The target is a ribosomal-protein-alanine N-acetyltransferase from Thalassovita, or possibly one domain of it.

Target sequence: MTDEELARIHRAAFSAQRPWTASEFQSLQQSPHVFLVCSDHAFALGRVIAGEAELLTLATEPVFQGQGQGRSVLEQYHATARTRGAETSFLDVAENNLAALHLYRTAGYDQTAKRPGYYRQPDGSTVAALLLARSLISGWSKSTPES

Starting binder, a 94-residue minibinder: MEELFEAFYKALDEGDPEKIEEALEPLQDAVLEFLDRVKNPKKRKRAKKLLRDIRRKLRLLNYMAPDERPAMAREIRKRTKQLAKQLRAIERAN

Folding the sequences together gives this model.
């Protein structure tokens, strides 16, 4: 997947955030800590430093959303992050990105911080940025208690 | 590596989060390269946890109100001094 394809998918998938450019994707990938995982219609960009993985972005082409592709690349990101020595993963997400929040929370992420007024919407309103995190070395292989 | 620590301390004193992140990148790379050569797994793990704590605190700095940031910058400096002390102790043990 080319940098232009990454930028196109990112722009199409995010309406509430500034789209990243192809040159920004190229610049990020110059770091030896950064990695890209791809499917046919989705990608995730992450990095691992000091045993922590950061999900920099995850995007699925809108016409292919709802088919598990976001979940699939998220799981690939976790696997690659583990191979690179990550024990935790964290990410930022807009509080009004309900689909992404559902994906991350059902993948075991919990909110650890919130910054009110971080994203400005086209109508002049603001939304918070949420910092979410999860462990990568526990919990996934064990039965969860019934609620 | 001492020059990279001094640049990071200077960036912390100036208080610009972008410049602090810029100063951290070469410092963290040098620390990780040094730790790859450390034979003692407990000392390597302890130093790596300090680096992780520094990174977590810097990440949280952007989530704090501007008037709360100087206190967090002081905490980051304190943890960074601890890291530098541990790296010097590891180096002297050889």
């Amino acid at each position: 997947m080319t940098d232009e394809e990454l930028a196109r998918i990112h722009r199409a998938a995010f309406s509430a955030q500034r789209p990243w450019t192809a040159s920004e994707f190229q610049s990020l990938q110059q770091s030896p800590h950064v990695f890209l995982v791809c499917s046919d219609h989705a990608f995730a960009l992450g990095r691992v430093i000091a045993g922590e993985a950061e999900l920099l972005t995850l995007a699925t082409e809108p016409v292919f959303q709802g088919q598990g592709q976001g979940r699939s690349v998220l799981e690939q990101y976790h696997a690659t992050a583990r191979t690179r020595g990550a024990e935790t993963s964290f990410l930022d997400v807009a509080e009004n990105n309900l689909a992404a929040l559902h994906l991350y929370r059902t993948a075991g992420y919990d909110q650890t911080a919130k910054r009110p007024g971080y994203y400005r919407q086209p109508d002049g309103s603001t939304v918070a940025a949420l910092l979410l995190a999860r462990s990568l070395i526990s919990g996934w292989s064990k039965s969860t208690p019934e609620s | 590596m001492e020059e990279l620590f001094e640049a990071f301390y200077k960036a912390l004193d100036e208080g610009d989060p972008e410049k602090i992140e810029e100063a951290l990148e070469p410092l963290q790379d040098a620390v990780l390269e040094f730790l790859d050569r450390v034979k003692n797994p407990k000392k390597r793990k302890r130093a790596k946890k300090l680096l992780r704590d520094i990174r977590r605190k810097l990440r949280l700095l952007n989530y704090m109100a501007p008037d709360e940031r100087p206190a967090m910058a002081r905490e980051i400096r304190k943890r960074t001094k601890q890291l530098a002390k541990q790296l010097r102790a590891i180096e002297r043990a050889n």

The site spans the target's strand residues R47, I49, E52, T88, F90, D92, A113 to R115 and A129 to L131, plus its loop residues H33, A50, G51 and E87. All structures and outcomes here are computed predictions, not laboratory measurements. Each variant carries substitutions in the binder and is compared with the baseline, the best design so far.

## Variant 1

If N to H at position 62 and A to S at position 93 were the only changes, would predicted binding stay the same?

Result: No, it would decrease. In helix 3, H62 keeps the backbone hydrogen bond to target R115, while position 93 in helix 4 makes no steady contact either way. Binder R55 even gains a salt bridge to target E54, so the contacts do not explain the decline.

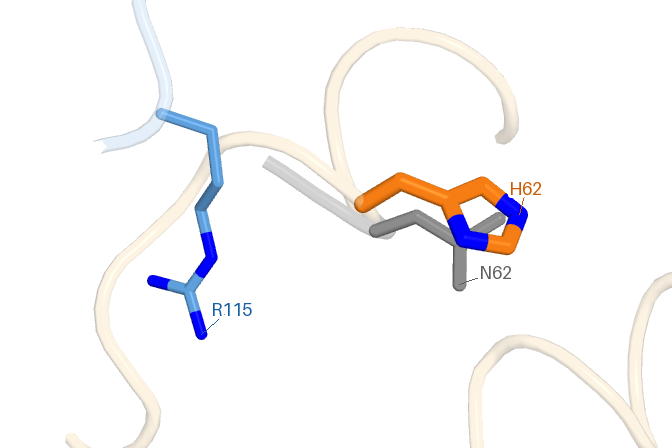
N to H at position 62 near target R115, with the old side chain gray, the new one orange and target residues blue. Throughout, dashed lines are the polar contacts of just the one model drawn; the text counts only contacts that most of the models share.

## Variant 2

Does a variant with R to K at position 52, R to S at 55, R to Y at 59 and N to Q at 62 retain less predicted affinity?

Result: Yes, far less, with no reliable binding arrangement. In the baseline, these helix 3 arginines meet the target closely: R52 hydrogen-bonds to its A50 backbone and pairs with E87, R55 rests against I49, and R59 pairs with E52. Losing their reach and charge is a plausible cause, though no single substitution can be blamed.

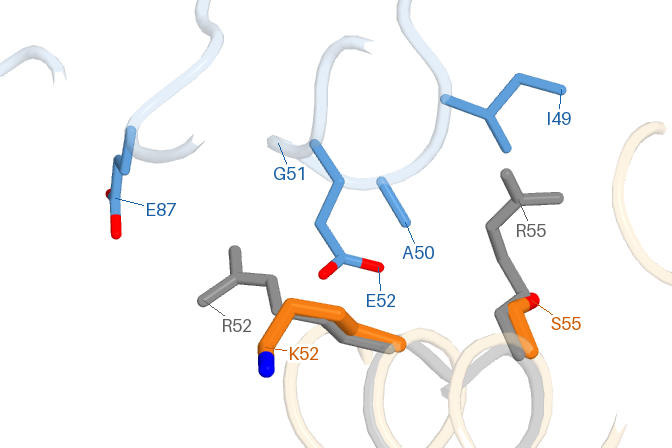
R to K at position 52 and R to S at 55, overlaid on the earlier pose near target I49, A50, E52 and E87.

## Variant 3

How is a variant with L to M at position 60 predicted to fare?

Result: It fares better and becomes the baseline. In helix 3, L60 only grazes target A113 and L131, whereas M60 settles against A113. The longer, flexible side chain may reach this nonpolar patch more easily.

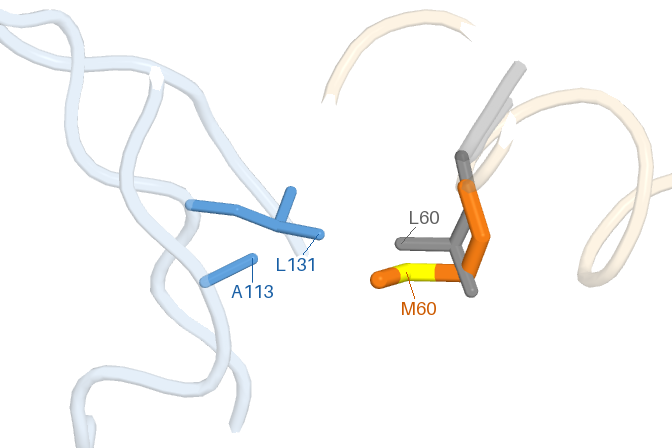
L to M at position 60 beside target A113 and L131.

## Variant 4

With only R to Y at position 52, would predicted binding hold steady?

Result: No, it would fall sharply, leaving no dependable placement. Binder R52 lies against target A50 and E52 and forms a salt bridge with E87. A rigid, neutral ring probably suits this acidic neighborhood poorly.

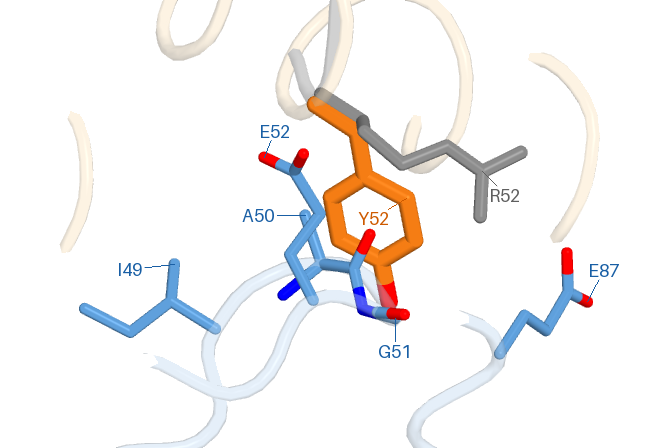
R to Y at position 52, overlaid on the earlier pose near target A50, E52 and E87.

## Variant 5

Is predicted affinity lower with Q to L at position 28, L to A at 32, L to D at 51 and R to I at 59?

Result: Yes, much lower, and the complex is uncertain. Q28 and, lightly, L32 in helix 2 meet target I49, while L51 in helix 3 meets A50. The variant puts a charge at that nonpolar A50 contact and removes R59's salt bridge to target E52. Either could contribute.

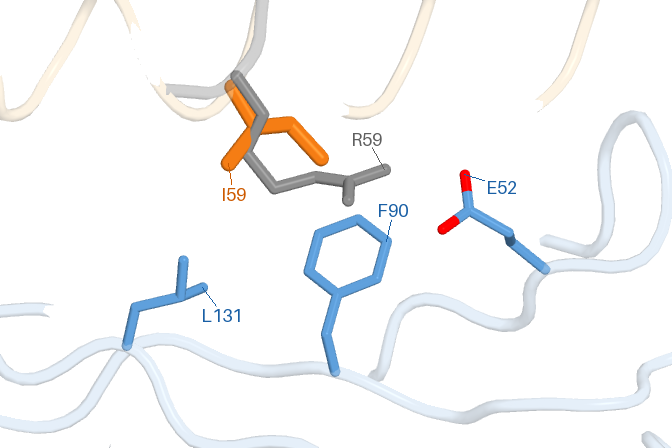
R to I at position 59, overlaid on the earlier pose near target E52, F90 and L131.

## Variant 6

How does N to H at position 62, on its own, compare in predicted binding?

Result: It fares far worse. The binder shifts, and the backbone hydrogen bond to target R115 gives way to a faint touch. H62 keeps that bond in variant 1, so histidine does not inherently prevent it.

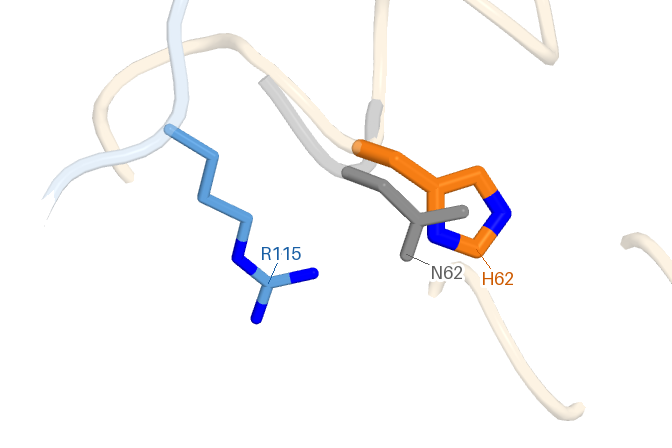
N to H at position 62 beside target R115.

## Variant 7

Would A to I at position 73 leave predicted binding unchanged?

Result: Yes, roughly, and the baseline stays. Neither side chain at this helix 4 position makes steady target contact, which likely explains the indifference.

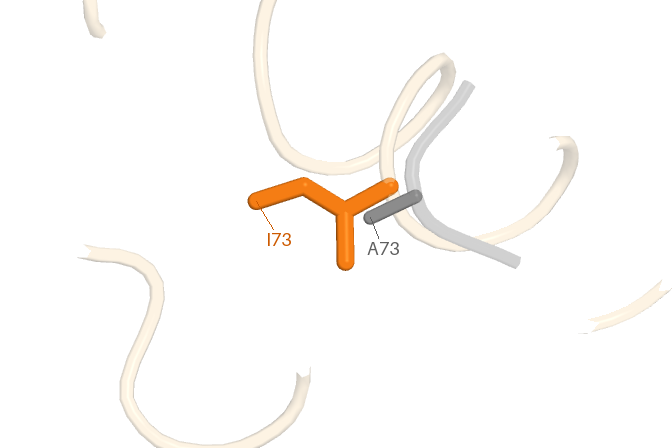
A to I at position 73, with no target residue close enough to draw.

## Variant 8

Does the variant with R to Y at position 56 retain less predicted affinity?

Result: Yes, it retains less. In helix 3, R56 lies along target E52 and forms a salt bridge with it, while Y56 leans on target F90 instead. The aromatic contact apparently fails to repay the lost charge pair.

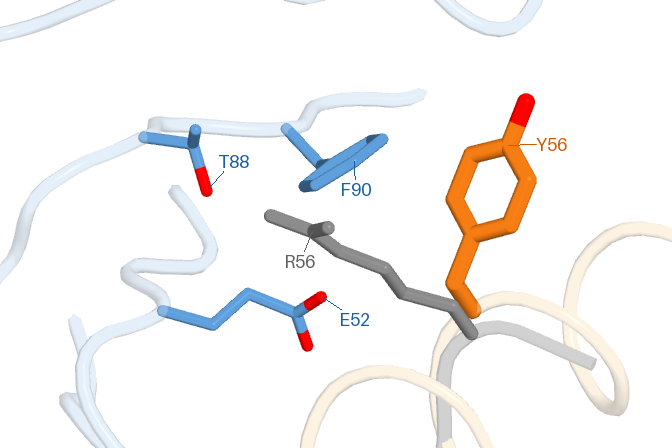
R to Y at position 56 near target E52, T88 and F90.

## Variant 9

What is the predicted outcome of D to N at position 29 with N to H at 62?

Result: It fares about equally, so neither is kept. In helix 2, D29's hydrogen bond to target H33 fades to slight contact with N29, and Q28 leaves target I49. Meanwhile, binder E25 gains a salt bridge to target R47, and H62 keeps the backbone bond to target R115. Compared with variant 6, N29 seems to offset the cost of H62.

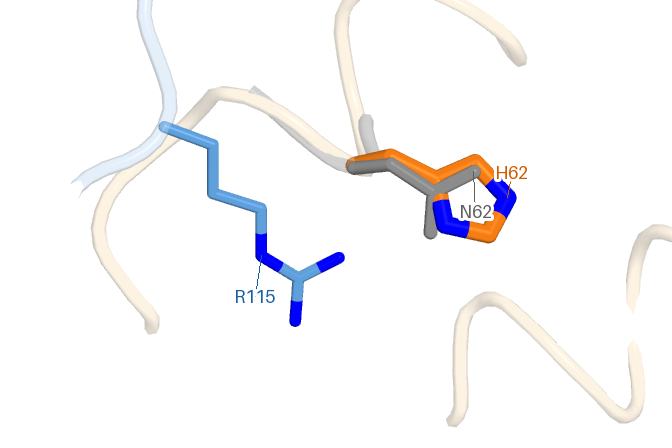
N to H at position 62 next to target R115.

## Variant 10

If R to K at position 59 were the only difference, would predicted binding remain the same?

Result: No, it would drop steeply, with no convincing bound arrangement. R59 forms a salt bridge with target E52 while lying against F90 and L131. Lysine keeps the charge, so arginine's reach and flat guanidinium group probably matter too.

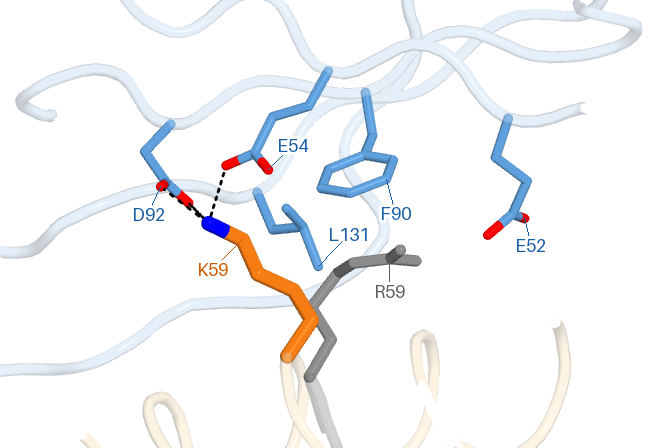
R to K at position 59, with target E52, E54, F90, D92 and L131.

## Variant 11

Do M to L at position 60 and A to I at 73 lower predicted affinity?

Result: No, it is about the same, and the baseline stays. L60 again only brushes target A113 and L131, and I73 has no steady contact. Methionine's advantage in variant 3 therefore looks modest or dependent on context.

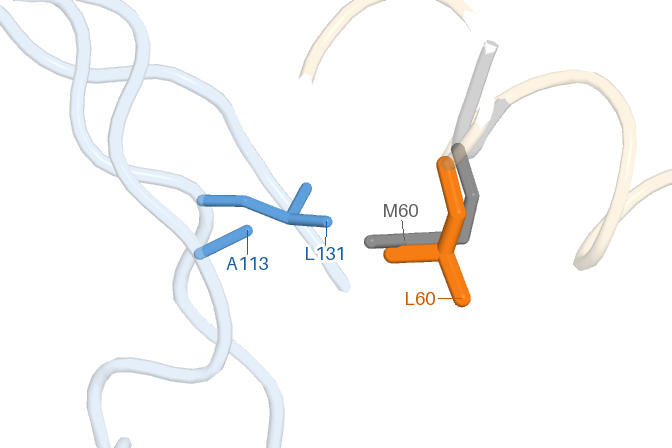
M to L at position 60 beside target A113 and L131.

## Variant 12

How is a variant predicted to fare with E to T at position 21, M to L at 60, N to H at 62 and R to W at 69?

Result: It fares better, and all these substitutions enter the baseline. In helix 4, R69 sits near the likewise positive target R115, whereas W69 makes no steady contact. Position 21 in helix 2 stays off the interface, L60 touches it lightly, H62 keeps its backbone bond, and binder Y63 gains contact with target L130. Relief of charge repulsion is a reasonable inference, but no variant isolates it.

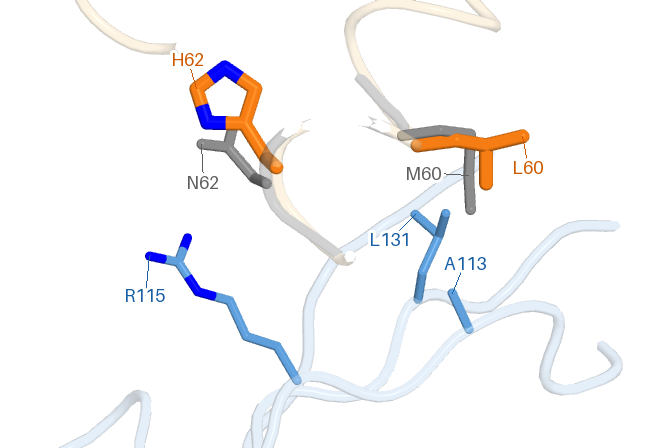
M to L at position 60 and N to H at 62 near target A113, R115 and L131.

## Variant 13

Would predicted binding stay level with Q to M at position 28, L to F at 32, L to M at 60 and H to L at 62?

Result: No, it would decrease greatly, and no trustworthy complex emerges. Positions 28 and 32 face target I49, where added bulk might crowd the interface, and position 62 supplies the backbone bond to target R115. M60 is tolerated earlier, but the cause remains unresolved.

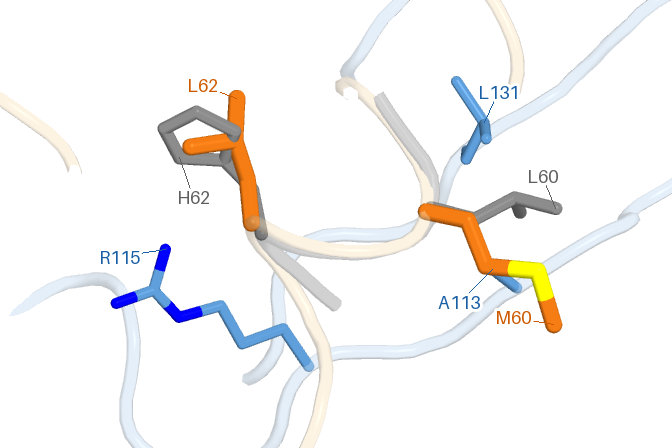
L to M at position 60 and H to L at 62, overlaid on the earlier pose near target A113, R115 and L131.

## Variant 14

Does a variant with E to D at position 18 and D to N at 29 retain less predicted affinity?

Result: No, it holds more and becomes the baseline. Position 18 in helix 2 has no steady contact before or after. N29 gives up the hydrogen bond to target H33, and Q28 leaves target I49, but binder L32 now nestles against H33. This rearrangement may help, though neither substitution is tested alone.

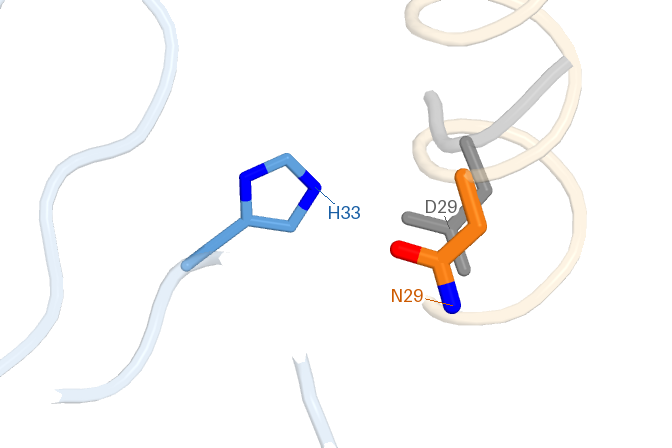
D to N at position 29 beside target H33.

## Variant 15

How do E to D at position 25, K to P at 48, R to T at 55 and L to V at 60 fare together in predicted binding?

Result: They fare far worse, without a credible binding arrangement. Binder E25 pairs with target R47, and R55, though close to that positive residue, covers target I49 and pairs with E52. Shorter side chains may miss these partners. K48 and L60 touch the target only lightly, but proline could disrupt helix 3.

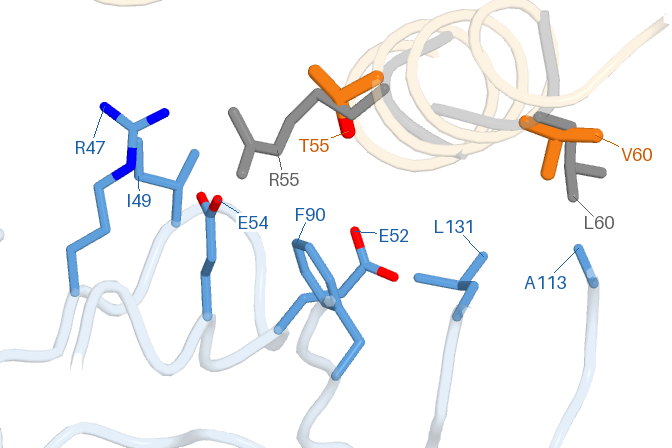
R to T at position 55 and L to V at 60, overlaid on the earlier pose near target R47, I49, E52 and L131.

## The overall best

Variant 14 is predicted to bind far better than the start, with a confidently modelled interface. It carries E to D at position 18, E to T at 21, D to N at 29, N to H at 62 and R to W at 69.

Final sequence: MEELFEAFYKALDEGDPDKITEALEPLQNAVLEFLDRVKNPKKRKRAKKLLRDIRRKLRLLHYMAPDEWPAMAREIRKRTKQLAKQLRAIERAN

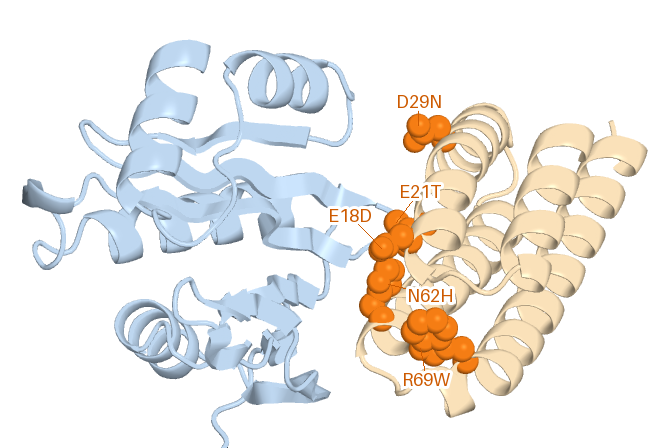
The final complex, with the target pale blue, the binder pale orange and side chains that differ from the start as orange spheres.

## What this target wants

The predictions favor an arginine-rich helix 3 around target E52. Binder R55, R56 and R59 form salt bridges with it, and R52 lies alongside while hydrogen-bonding to the target's A50 backbone. Single substitutions support arginine at 52, 56 and 59, while the evidence at 55 comes only from combinations.

Around these, the modelled interface uses an acidic E25 against target R47, and nonpolar L32 and L51 against target H33, I49 and A50. Binder Y63, never varied, hydrogen-bonds to target D92 and covers A113 to R115 and A129 to L131. Position 60 accepts leucine or methionine. Position 62 contributes a backbone bond to target R115, with histidine's value depending on the other substitutions.

The predictions argue against tyrosine at 52 or 56 and even lysine at 59. More tentatively, they favor a neutral residue at 29 alongside H62, and avoiding positive charge at 69 near target R115.